# Designing a minibinder against acetaldehyde dehydrogenase

The target was acetaldehyde dehydrogenase from Pseudomonadota, possibly a single domain of the enzyme. Its binding site consisted mostly of loops, with a few strand residues, and mixed nonpolar side chains with acidic ones and accessible backbone.

Target sequence: MIERVIATEAACALIERLRQQHGKIFFYQSHGCCEGSVPMCFAEGEMGLNSEDVQLGAIGGVPFYASRGQSDYLQGLQLTIDVVPGDGGTFSLEEGSGQHFVARLRLWTDDEARALQAQQAG

Starting binder, a helical miniprotein of 69 residues: SRKAKLRREKRANVRQLAKMARRKARAKVRKQGPKLAPKLRARAIDALKGRFGDDWPDYEDEFEKVFDQ

A model of the two together, with the target as the first chain:
Amino acid sequence: MIERVIATEAACALIERLRQQHGKIFFYQSHGCCEGSVPMCFAEGEMGLNSEDVQLGAIGGVPFYASRGQSDYLQGLQLTIDVVPGDGGTFSLEEGSGQHFVARLRLWTDDEARALQAQQAG
Amino acid sequence: SRKAKLRREKRANVRQLAKMARRKARAKVRKQGPKLAPKLRARAIDALKGRFGDDWPDYEDEFEKVFDQ
Repeated sequence: MIERVIATEAACALIERLRQQHGKIFFYQSHGCCEGSVPMCFAEGEMGLNSEDVQLGAIGGVPFYASRGQSDYLQGLQLTIDVVPGDGGTFSLEEGSGQHFVARLRLWTDDEARALQAQQAG
Repeated sequence: SRKAKLRREKRANVRQLAKMARRKARAKVRKQGPKLAPKLRARAIDALKGRFGDDWPDYEDEFEKVFDQ
């Protein structure tokens, strides 16, 4: 099964800590090209979804969303959510923890793109 | 009608984040002093800019109405 969004072990560990601290949480990938698009983590109730939002997948048991437009832009890429040291300077829940989430982008191979299309059709 | 529904949803999304950001900013002022509130305001706006992209200016007034209450 091809997943559009996955997470490193380090990211999953931070996700679990945030779930314990805040309860239900979700991710939202911002609009943007390449390095301008970032993952943000919110507690349930901090930001609502709307009818343009779609779920790209789940990481560490936590749903991961983007707008339809950003989802279409990201259609050719797999996102790997990792963590790096430092303050991200964002509204994301991990702010102040000493590390922040980042998205690493990878183009699908031709075989992966075909597998993803088959999985969506069927 | 579908576009009008979406605009109402986006305004509700903005109100929800603005209220939470205001609550967090007030808590930070009590704990750490008033200098941190402008940073939290800016971070909340940046999150909404990331959420709405080029559409953000259409909703900026809604943020201001709620956060600055």

All structures and binding effects described here were computed, not measured, and remain predictions however plausible they seem.

Binder helix 1 ran from target E52, past the G45 to N50 loop, to target F91. Helix 2 also met target F91 and extended toward Y28 and H31.

## Helix 2, from target Y28 to F91

The first variant changed the binder's R to Q at position 51, in helix 2, and scored below the starting design. Arginine had rested against target Y28 and M47, hydrogen-bonded to Y28 and the G48 backbone, and formed a salt bridge with D53. Glutamine, shorter and uncharged, probably could not sustain that network, although it gave no reliable model of the complex to inspect.

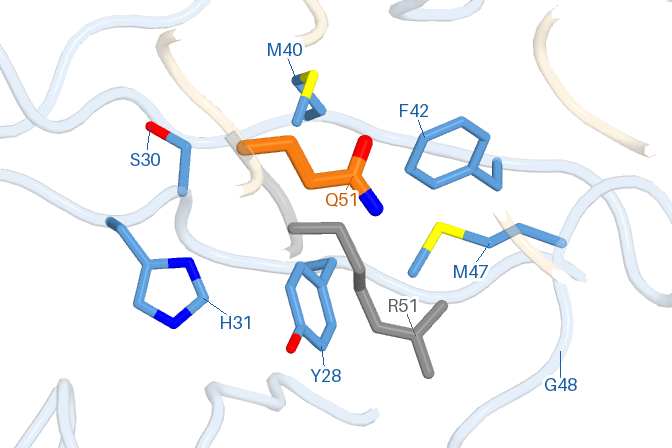
R to Q at position 51 near target Y28, M47 and G48, with the old side chain gray, the new one orange and target residues blue. In every panel, a dashed line is a polar contact in that particular model; the text follows the consensus of the predictions, so the two can differ.

Changing R to Q at position 43, in the same helix, had a large positive predicted effect. Arginine had lain along target G89, T90 and F91 and paired with E95, whereas glutamine only grazed F91. Elsewhere, binder L17 and M20 gained packing on target F42, and binder N13 on target G48, while some packing on target G45 and M40 disappeared. The benefit may have come from this resettling of helix 1. The mutation was carried forward.

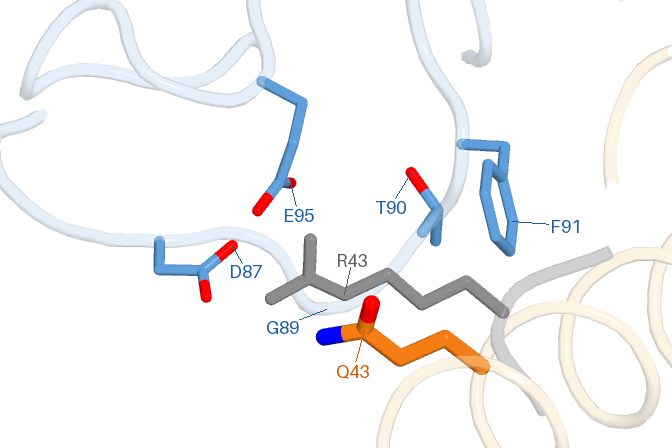
R to Q at position 43, beside target G89, T90, F91 and E95.

With Q to T at position 43, the binder scored far below the best design so far. Threonine made fuller contact with target F91, but binder N13 and L17 lost their new packing, and R51 lost a backbone hydrogen bond to target H31. Threonine branches close to the backbone and suits helices poorly, which may have disturbed the fit.

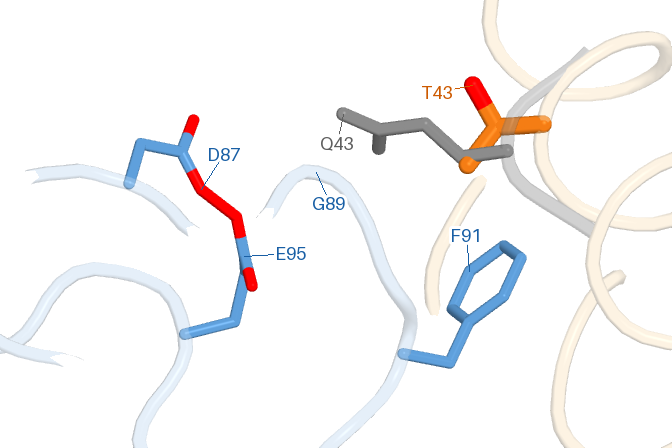
Q to T at position 43, beside target G89, F91 and E95.

A variant with R to F at position 51 was expected to be a much weaker binder. The ring kept the packing on target Y28 and M47 and added M40 and F42, but lost the polar bonds to Y28, G48 and D53. Binder Q16 also loosened its hold on target M47 and G48. As with glutamine, arginine's charge and reach may have been missed.

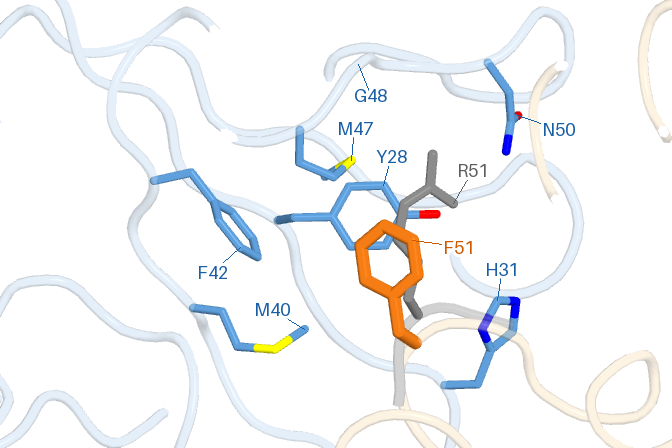
R to F at position 51, among target Y28, M40, F42 and M47.

## Around target E46 and the neighboring loops

One variant combined A to K at position 21 and K to R at position 24, in helix 1, with L to A at position 36, in helix 2. It underperformed in silico. Both helix 1 positions kept their contacts, and K21 added a salt bridge to target E46 and a hydrogen bond to the F91 backbone. Position 36 stayed off the interface. However, binder M20 and A44 lost their packing on target F91, perhaps outweighing the new polar bonds.

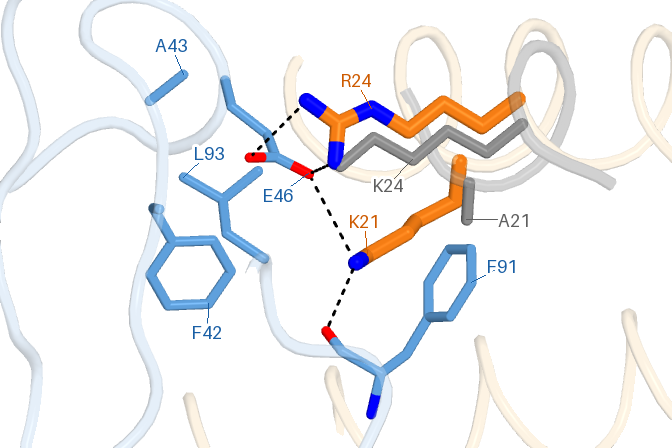
A to K at position 21 and K to R at position 24, near target E46 and F91.

Mutating Q to T at position 16, in helix 1, was predicted to be very harmful. Glutamine had hydrogen-bonded to the backbone of target G45 and G48 while lying against E46 and M47. Threonine, apparently too short to span this loop, merely brushed E46. The binder also lost packing on target F42 and the salt bridge from its K24 to target E46.

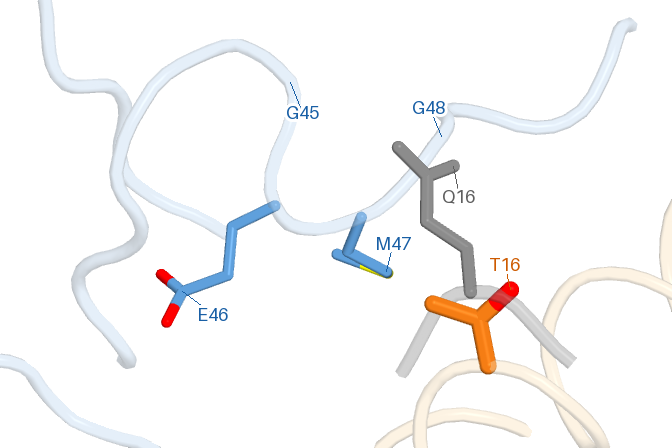
Q to T at position 16, facing target G45, E46, M47 and G48.

The next variant carried E to Y at position 9, A to I at position 44 and R to Y at position 51. Its predicted effect was strongly negative. Binder E9, in helix 1, had hydrogen-bonded to target S51, A44 had touched target F91, and R51 had held its polar network. No dependable arrangement emerged for the new residues. Losing R51 was a plausible cause, given the earlier variants, but was not isolated here.

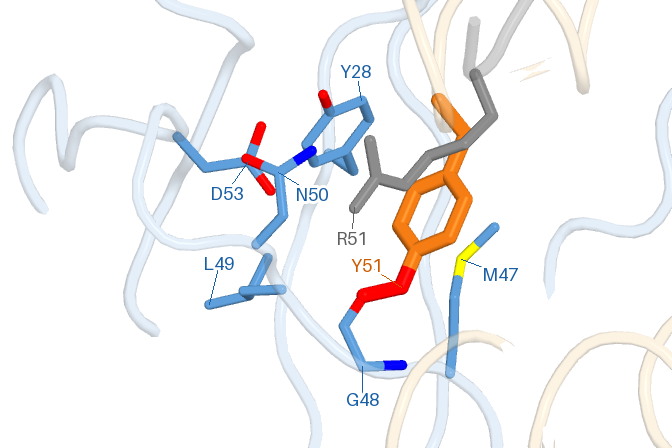
R to Y at position 51, near target Y28, G48 and D53.

Together, P to E at position 38, A to Q at position 47 and K to R at position 49, all in helix 2, scored far below the best design so far. Positions 38 and 49 made no lasting target contact before or after. Where alanine had only skimmed target M40, Q47 packed against target M40, G89 and F91 and hydrogen-bonded to the backbone of G88, T90 and F91. Binder K24 traded its salt bridge with target E46 for a bond to the T90 backbone, possibly a costly exchange.

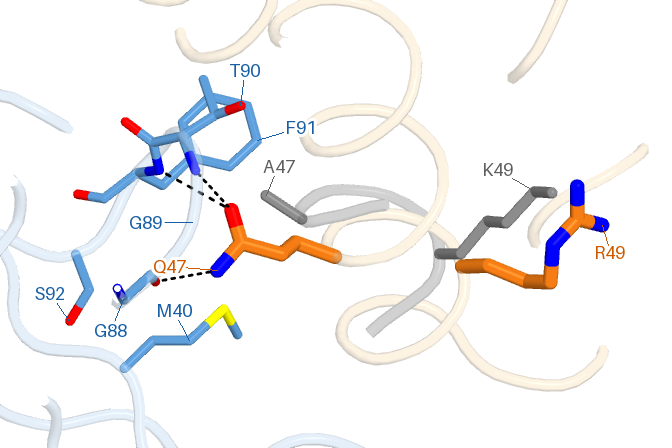
A to Q at position 47 and K to R at position 49, with target M40, G89, T90 and F91.

Changing Q to Y at position 16 underperformed by a wide margin in silico. Tyrosine still lay against target E46 and M47 and hydrogen-bonded to E46, but the bonds to the G45 and G48 backbone vanished. As with threonine, packing on target F42 and the binder's K24 salt bridge went too. The loop thus seemed to favor glutamine's amide, which can both donate and accept hydrogen bonds, at just that reach.

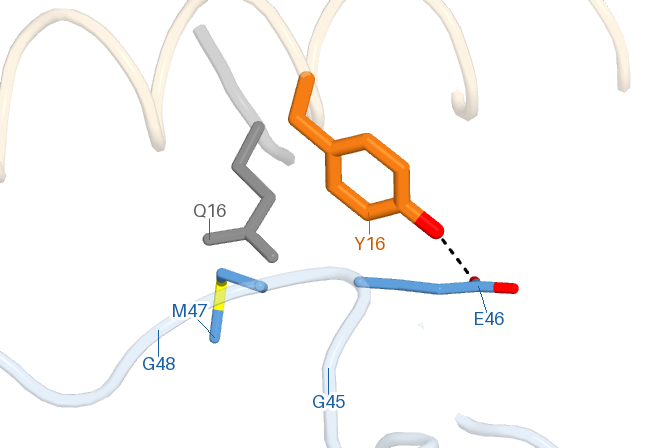
Q to Y at position 16, facing target G45, E46, M47 and G48.

## Beside target F91 and H31

The mutation A to L at position 44, in helix 2, was predicted to be harmless, scoring about level with the best design so far. Either side chain contacted target F91, although binder L17 lost its packing on target F42. There appeared to be room for leucine but no reward, and alanine stayed.

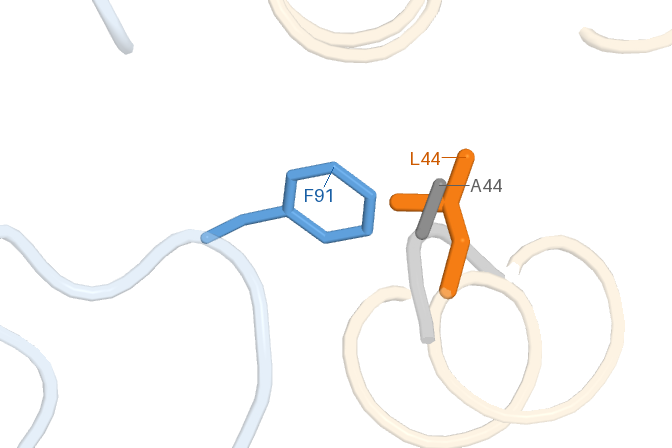
A to L at position 44, beside target F91.

Another variant joined K to N at position 28 in helix 1, G to L at position 50 in helix 2, and G to L at position 53 in the following loop. It was expected to be a far weaker binder. Position 28 lost a faint contact with target E95. Binder L50 kept the backbone-to-backbone bond with target H31 but lost a further hydrogen bond to it, while L53 pressed more closely on that histidine. Glycine permits backbone shapes that leucine resists, so strain was one possible cause.

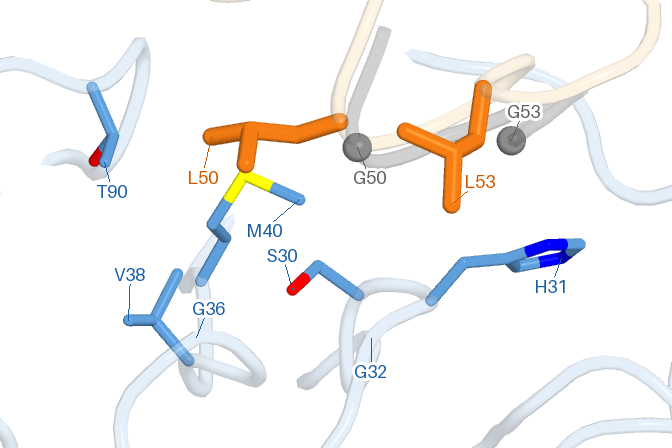
G to L at positions 50 and 53, near target S30, H31 and G32.

On its own, A to K at position 21 had a large negative predicted effect. Alanine had sat against target F91, and the lysine variant could not be placed reliably on the target. Both variants containing K21 fell short, suggesting that a long, charged side chain disturbed the packing around that ring. Why the combination suffered less was unclear.

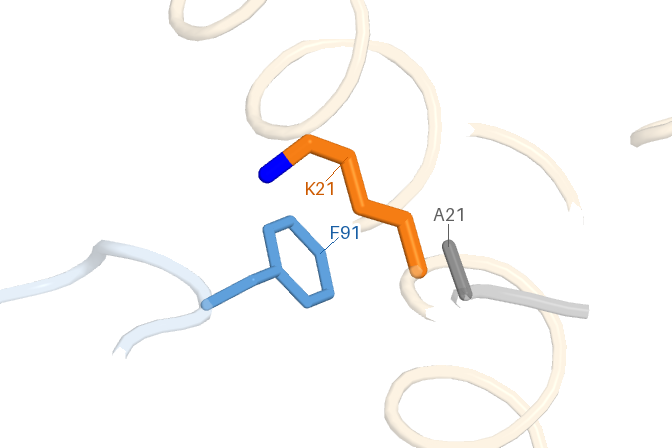
A to K at position 21, beside target F91.

## Behind the interface and along helix 1

The combination of L to A at position 36, in helix 2, with Y to F at position 59 and E to K at position 64, in helix 3, outperformed the best design so far in silico. None of these positions contacted the target consistently, before or after. Yet binder A25 gained packing on target F91, and binder A47 on target T90, hinting at an indirect adjustment of the helices. All three mutations were carried forward, with their separate contributions unknown.

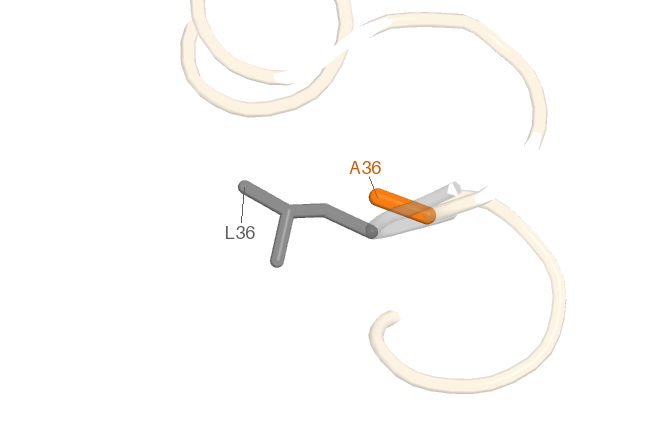
L to A at position 36, with no target residue near enough to be drawn.

Replacing A with R in helix 1, the mutation A to R at position 25, was predicted to be harmful. Arginine gave up alanine's contact with target F91 and found no stable partner. Binder R23 also lost its salt bridge to target E46, amid other gains and losses. A small nonpolar residue probably suited this spot beside the ring better.

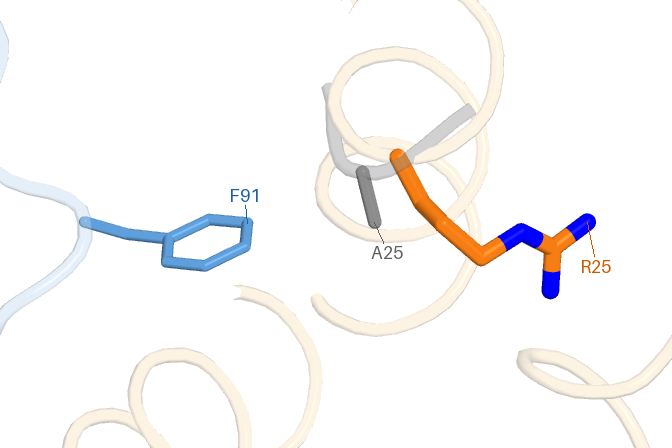
A to R at position 25, near target F91.

In helix 3, W to F at position 56 was predicted to be helpful and was kept. Neither ring made sustained contact with the target. Binder N13 gained a hydrogen bond to target N50, and binder Q43 settled against target G89 and F91, while binder N13, A47 and L48 lost some packing. The smaller ring may have altered how the helices fitted together, but the contacts offered no clear explanation.

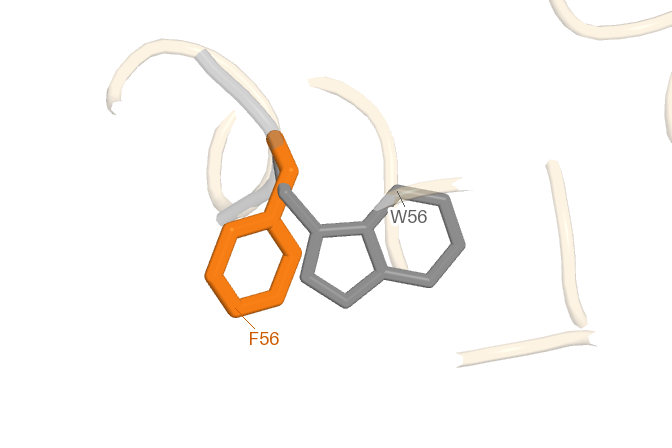
W to F at position 56, with no target residue within drawing range.

A variant with M to V at position 20, R to N at position 23 and A to Y at position 44 scored far below the best design so far. Methionine had spanned target F42, E46 and F91, whereas valine reached only E46. Asparagine lost the salt bridge to target E46, and tyrosine kept alanine's contact with F91. Binder Q16 also lost contacts with target M47 and G48. Shortening the helix 1 side chains may have loosened the interface, though no single mutation could be blamed.

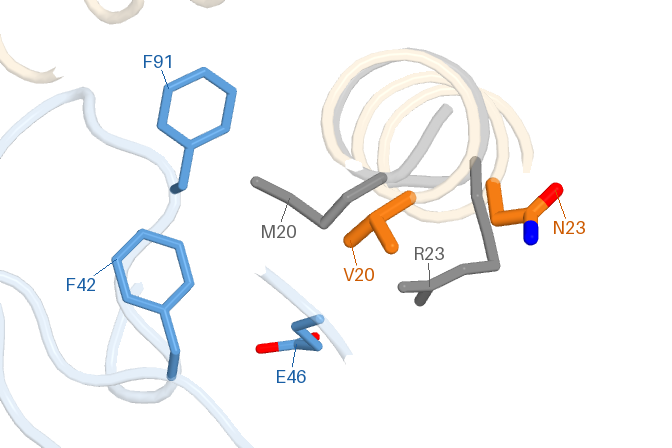
M to V at position 20 and R to N at position 23, near target F42, E46 and F91.

## The interface as a whole

The best design overall carried Q43, A36, F59, K64 and F56. It scored far above the start, and its interface was predicted with confidence.

Final binder sequence: SRKAKLRREKRANVRQLAKMARRKARAKVRKQGPKAAPKLRAQAIDALKGRFGDDFPDFEDEFKKVFDQ

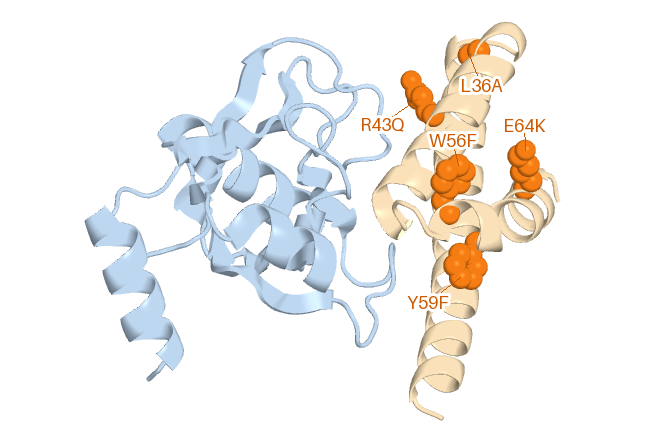
The final complex, with the target pale blue, the binder pale orange and side chains that differ from the start as orange spheres.

The predictions favored a binder anchored by specific polar side chains: arginine at position 51, reaching target Y28, G48 and D53, and glutamine at position 16, bonding to the backbone of target G45 and G48. Around target F91, they favored glutamine at 43 over arginine or threonine, and alanine at 21 and 25, while 44 tolerated leucine. Phenylalanine was preferred to tryptophan at 56, away from the target.

Less direct evidence supported a long nonpolar residue at 20, positive charges at 23 and 24 facing target E46, and glycines at 50 and 53 near target H31. The predictions argued against replacing either polar anchor, putting long charged side chains at 21 or 25, and adding local contacts at the expense of established ones around target E46 and F91.